Side-chain changes in a nanobody designed against a WGR domain-containing protein

The target was a WGR domain-containing protein from Sirenicapillariaceae, possibly a single domain of it: MNATITTIRKVTLNFFDPSCNSNKVWIGTVTSDGKFIAEWGRVLEGSHRQSKTKQFPSISQAENELDKKIAEKLGLWLSIHRNR

The starting binder was a nanobody, numbered sequentially along its chain: QVQLQESGGGSVQAGGSLKLSCAASGRIYGTYEIGWFRQAPGQDREFVATISSGGSTRYADSVKGRFTISRDNAKNTGYLQMNSLKPEDTAVYYCAAPVIRTGPGLIITIYWGQGTQVTVSS

Modelled complex:
Amino acid sequence: MNATITTIRKVTLNFFDPSCNSNKVWIGTVTSDGKFIAEWGRVLEGSHRQSKTKQFPSISQAENELDKKIAEKLGLWLSIHRNR
Amino acid sequence: QVQLQESGGGSVQAGGSLKLSCAASGRIYGTYEIGWFRQAPGQDREFVATISSGGSTRYADSVKGRFTISRDNAKNTGYLQMNSLKPEDTAVYYCAAPVIRTGPGLIITIYWGQGTQVTVSS
């Protein structure tokens, strides 16, 4: 029996803007070993995506980071108007 | 797949009115906001107004009291009534909507329309 790292939570954000021919993706994943993994890039670029991983002491802390990043990324929509 | 189409743009003199529409093609179920943004030449897109699925509204300070956002959930259409228009309201107006669906995990797609030109002459 091997210790299996599983996905606790995964959120995919797609940003589709035909006015400037933009099609981008951001993916946040929390794993059972307390990692938060962010991946992002243009959908049409093919295989090359950027990635960043942060290790947290607990799954709860990694999930808090995921929630924070979701709010920041949806702030392309929401942060534009938070101060208005 | 969802497409947003704006209509109702045009040219008016200062003090005039226009009503913009944002029609969503495709079936959208669940909770989503409809929002309006605008972009003047050489500027970034600026928030104008948003309306939640439940009808709660928010406005940029520059348009409060002059613009009214509304929605018709049965038609998947949002509206922006623009009254007392000023030359500084001249911009391309875009509608946008976050659409939530399930897949591997939670998938949120922010769809934007192509934009409609509003020109206000003094």

None of the binders was made or tested, and all structures and binding effects are computed predictions.

The first variant combined Y59W in CDR2 with G105D in CDR3 and was predicted to bind more readily than the starting design. Position 59 had no stable target contact with either side chain. G105 had only grazed target K10, whereas D105 packed against it. An acidic group beside a lysine is a plausible source of the gain, although no salt bridge was seen and the changes were not separated. Both were carried into the working design.

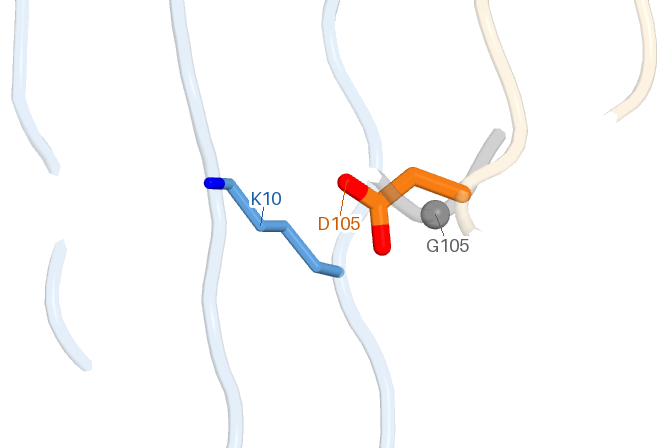
G105D beside target K10, with the old side chain in gray, the new one in orange and target residues in blue. Only one of the repeated predictions is pictured each time, with dashes for its possible hydrogen bonds; the text follows the consensus of the predictions, so the two can differ.

A96P, in CDR3, was predicted to reduce affinity sharply relative to the working design and was discarded. Proline still lay against target W77, but the binder shifted. Binder F37 and P98 lost W77 and Y94 lost target S19, while binder W112 gained W77. Proline restricts the backbone and lacks an amide hydrogen, which may have distorted the base of the loop.

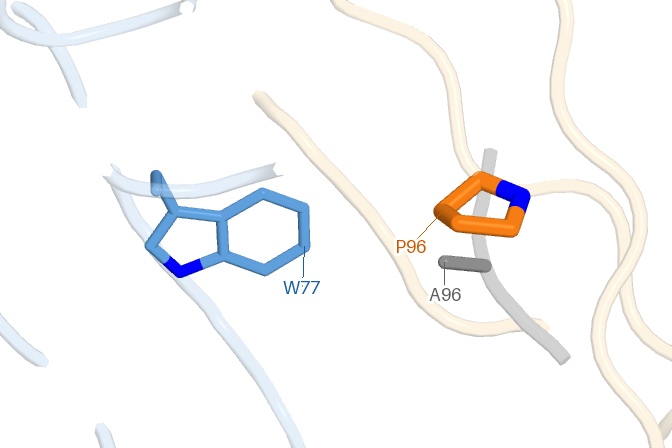
A96P with target W77.

After A97D, modelled binding was much weaker, and the change was dropped. A97, in CDR3, had lightly touched target W77, whereas aspartate made no lasting target contact. Binder T50 gained a contact with W77. The contacts explained little, although a charge may be costly so near a hydrophobic surface.

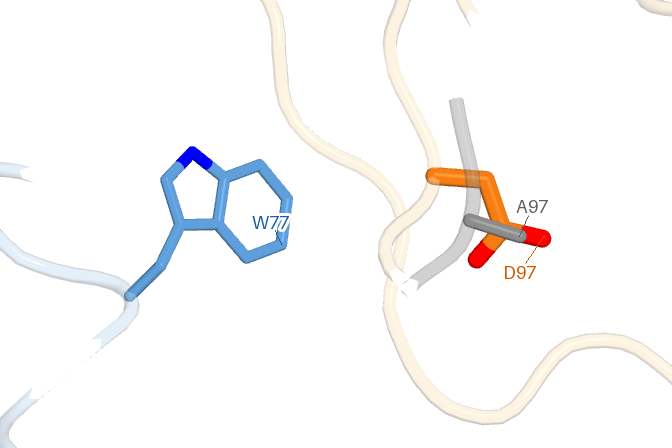
A97D with target W77.

When T109K was introduced into CDR3, predicted binding declined steeply. T109 had hydrogen-bonded to target N14 and packed against it, but with lysine no reliable binding mode emerged. A short, branched threonine probably suited this extended stretch better than a long, charged chain. Threonine was retained.

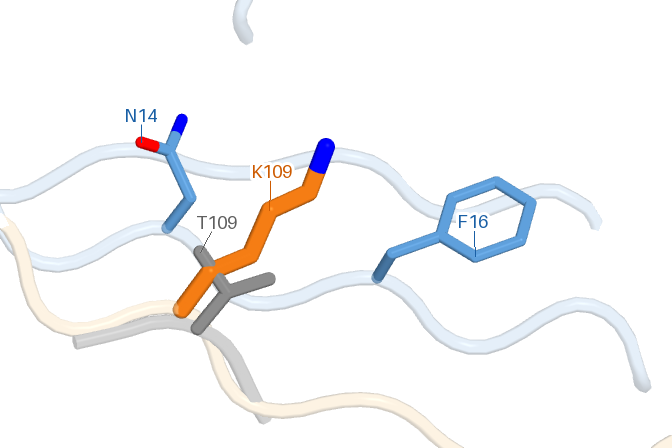
T109K with target N14 and F16.

The D105L variant was predicted to bind far less readily than the working design. Aspartate had rested against target K10, and with leucine the complex could not be modelled with confidence. Leucine is similar in size but nonpolar, suggesting that polarity mattered beside this lysine. D105 stayed.

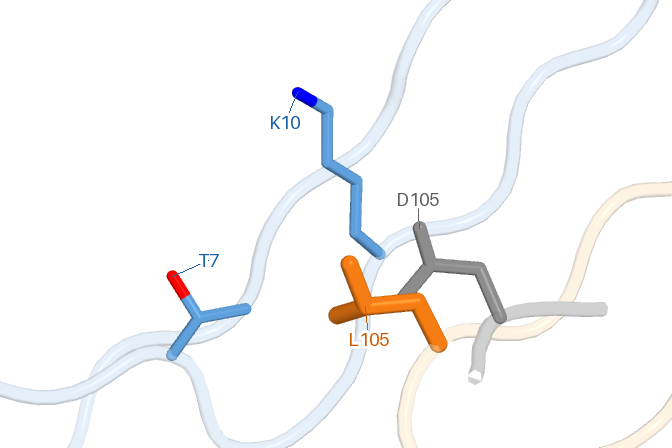
D105L with target T7 and K10.

T102R, in CDR3, was predicted to enhance affinity. Threonine had made no consistent contact, whereas the longer arginine reached target R84 and packed against it. Arginines can stack through their flat guanidinium groups despite their like charges, which may explain the gain. R102 joined the working design.

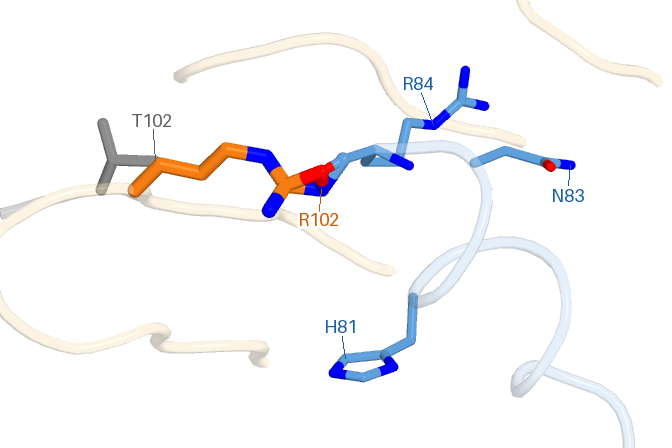
T102R with target H81, N83 and R84.

With R58D in CDR2 and I108R in CDR3, computed binding fell greatly, and no dependable pose was found. R58 had only brushed target L76 and S79. I108 had formed backbone hydrogen bonds with target T12 and N14, in the manner of paired β-strands, and packed against L13 and H81. Forcing a charge into that site was the likelier cause, although the charge reversal at 58 could have contributed. Neither change was kept.

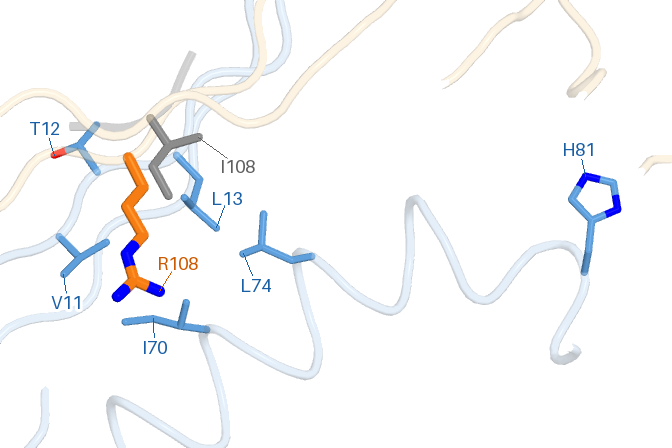
I108R with target V11, T12, L13, I70, L74 and H81.

When A96L and I108R were introduced together, predicted binding again declined steeply, leaving no credible model of the complex. The pair replaced both the small side chain against target W77 and the hydrophobic one against target L13 and H81, and was rejected. The recurrence pointed toward R108 without isolating it, since leucine might also have crowded W77.

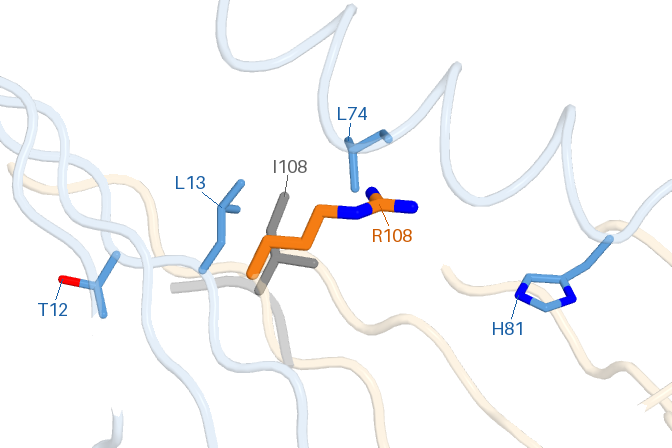
I108R with target T12, L13, L74 and H81.

The variant carrying I100G and D105W, both in CDR3, was predicted to bind far less readily and was set aside. Glycine gave up the contact of I100 with target R84. Tryptophan spread across target T7, I8, R9 and K10, but the binder moved. Its F37 exchanged target W77 for H81, Y111 lost target F16, and W112 replaced Q114 against target P18. Binder R58 also came near the like charge of target R82. Broader local contact evidently did not compensate, though either change could have caused the shift.

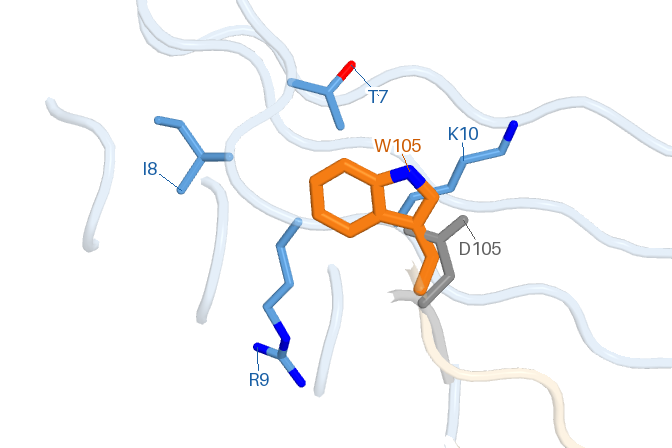
D105W with target T7, I8, R9 and K10.

P98M and I110L, both in CDR3, were together predicted to enhance affinity. M98 kept the proline's contact with target W77 but not that with I80. L110 preserved the backbone hydrogen bonds to target N14 and F16 and the packing on F15 and W77, while releasing L74. The binder settled into a new position in which its F47, T50 and R58 met target I80. This wider coverage of the helix may have produced the gain, which could not be assigned to either change alone. Both entered the working design.

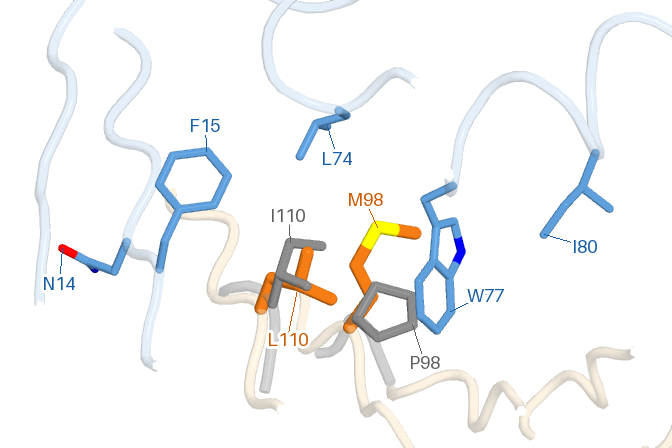
I110L and P98M with target N14, F15, L74, W77 and I80.

After I108V and L110A, modelled binding was greatly reduced, and both were discarded. V108 retained the isoleucine's backbone bonds and its contacts with target L13 and L74. A110 also kept its backbone bonds but no longer reached target F15 or W77, and binder T50 lost target I80. The missing hydrophobic bulk at 110 was the more evident defect, suggesting that strand pairing alone was insufficient.

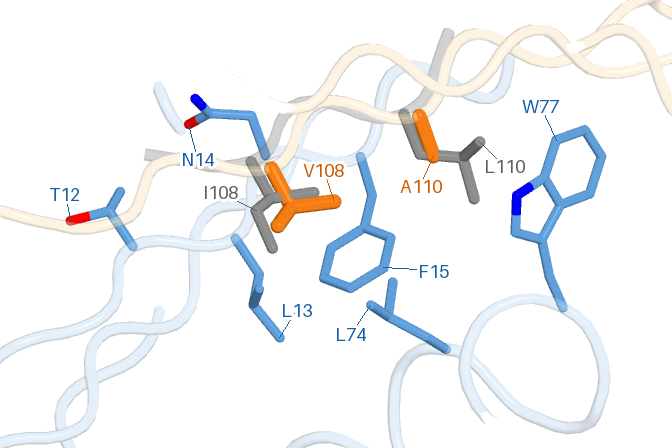
I108V and L110A with target T12, L13, N14, F15, L74 and W77.

When I108L and T109L were introduced, predicted binding dropped markedly. L108 kept its backbone bonds and its contact with target L13 but lost L74. L109 still lay against target N14 and F16 but could not reproduce the threonine's hydrogen bond to N14. Both changes also removed β-branching, which favors strand conformations, so several losses may have combined. I108 and T109 were retained.

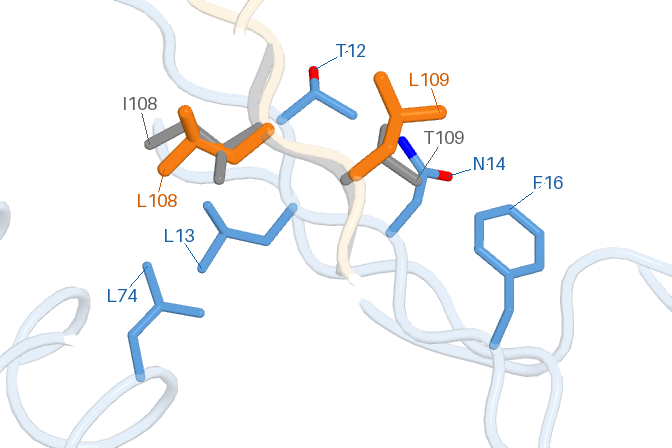
I108L and T109L with target T12, L13, N14, F16 and L74.

The D105N variant was predicted to bind about as readily as the working design, which kept aspartate. Asparagine packed against target K10 in the same way, and binder T50 lost target I80 without evident cost. Together with the leucine result, this suggested that a small polar side chain mattered more at 105 than a negative charge.

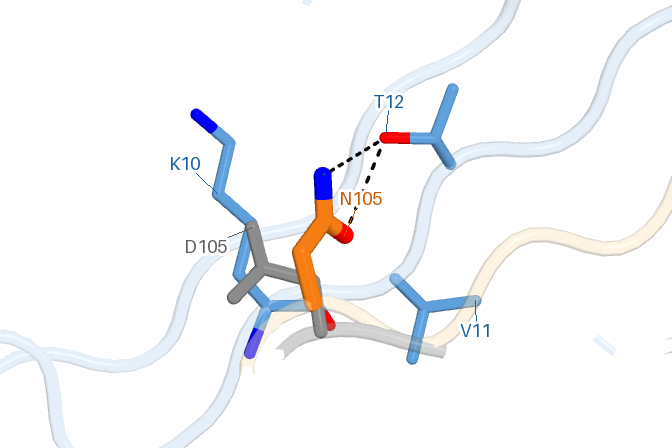
D105N with target K10, V11 and T12.

A96L combined with L110R was predicted to reduce affinity severely and was not adopted. L96 still contacted target W77. R110 kept its backbone bonds and target F15 but lost W77. Binder E33 gained a hydrogen bond to target H81, while T50 lost I80. As with alanine at 110, the decline accompanied loss of packing on W77, although a charge beside aromatic rings or extra bulk at 96 could also have been responsible.

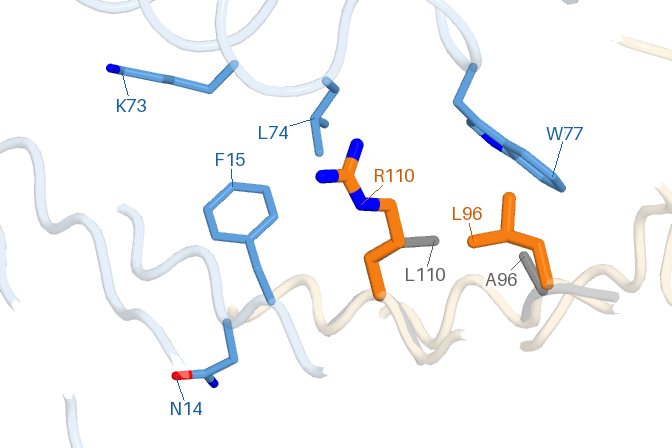
L110R and A96L with target N14, F15, K73, L74 and W77.

With I34L in CDR1 and L106Q in CDR3, computed binding was essentially unchanged, and the working design stood. Either residue at 34 only skimmed target W77. Q106 lost the leucine's packing on target V11 but maintained the backbone hydrogen bonds to K10 and T12. Position 106 therefore appeared to contribute mainly through its main chain.

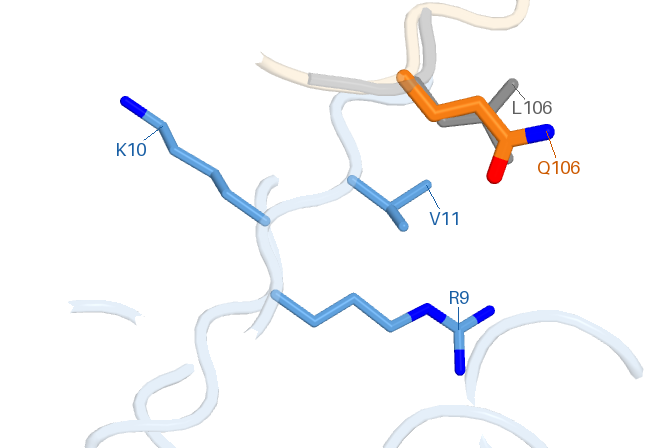
L106Q with target R9, K10 and V11.

When T50P in CDR2 and Y111R in CDR3 were introduced, predicted binding declined, and neither was kept. T50 had packed on target W77 and I80, whereas proline met N83 instead. R111 remained against target F16, though without an aromatic ring. Binder F37, R58 and I108 lost target W77, I80 and L74, respectively, while binder E33, F47 and L110 gained I80, S79 and L74. This rearranged packing on the helix may have been less favorable, but the separate effects of the changes were unresolved.

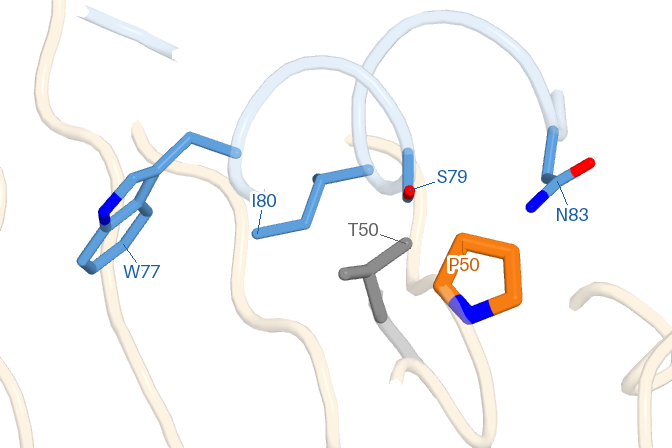
T50P with target W77, S79, I80 and N83.

The variant with Y29L in CDR1 and R101L in CDR3 was predicted to bind about as readily as the working design. Neither position held a persistent target contact before or after, consistent with the neutral result. The changes were not carried forward.

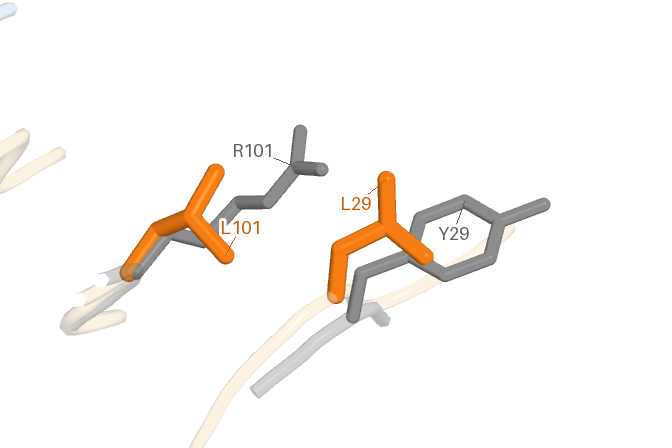
Y29L and R101L, with no target residue close enough to be drawn.

The best design overall carried Y59W, P98M, T102R, G105D and I110L, and was predicted to bind far better than the starting nanobody, with a confidently modelled interface: QVQLQESGGGSVQAGGSLKLSCAASGRIYGTYEIGWFRQAPGQDREFVATISSGGSTRWADSVKGRFTISRDNAKNTGYLQMNSLKPEDTAVYYCAAMVIRRGPDLIITLYWGQGTQVTVSS

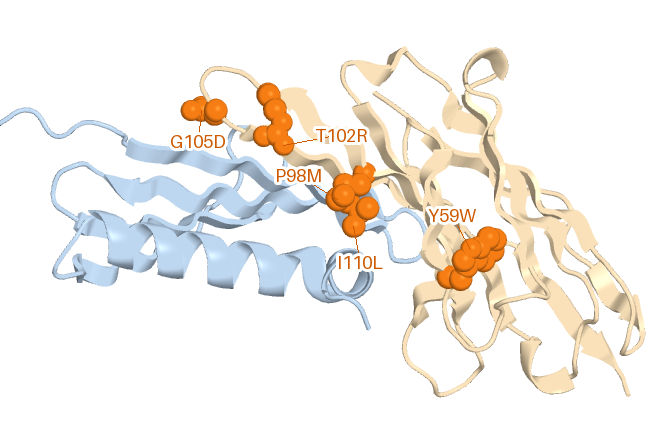
The whole final complex, with the target in pale blue, the binder in pale orange and side chains that differ from the start as orange spheres.

The predictions favored a binder whose CDR3 paired with the target strand, with the backbones of L106, I108 and L110 bonding to target K10, T12, N14 and F16. Along this stretch they favored isoleucine at 108 against target L13 and L74, threonine at 109 to hydrogen-bond with N14, and a hydrophobic residue such as leucine at 110 against F15 and W77. Aspartate or asparagine suited position 105 beside target K10, and 106 tolerated glutamine. Arginine was favored at 102, although its contact with target R84 was absent from the final model.

On the target helix, the preferred design surrounded W77 with E33, F37, T50, a small A96, M98 and L110, and covered I80 with F47, T50 and R58. Framework R45 formed a salt bridge with target D17 and a hydrogen bond with S19, but was never varied. The predictions argued against proline at 96, aspartate at 97, lysine at 109 and leucine at 105. Less certainly, because they appeared only in pairs, they also disfavored arginine at 108 or 110, alanine at 110, leucine at 96, tryptophan at 105 and proline at 50.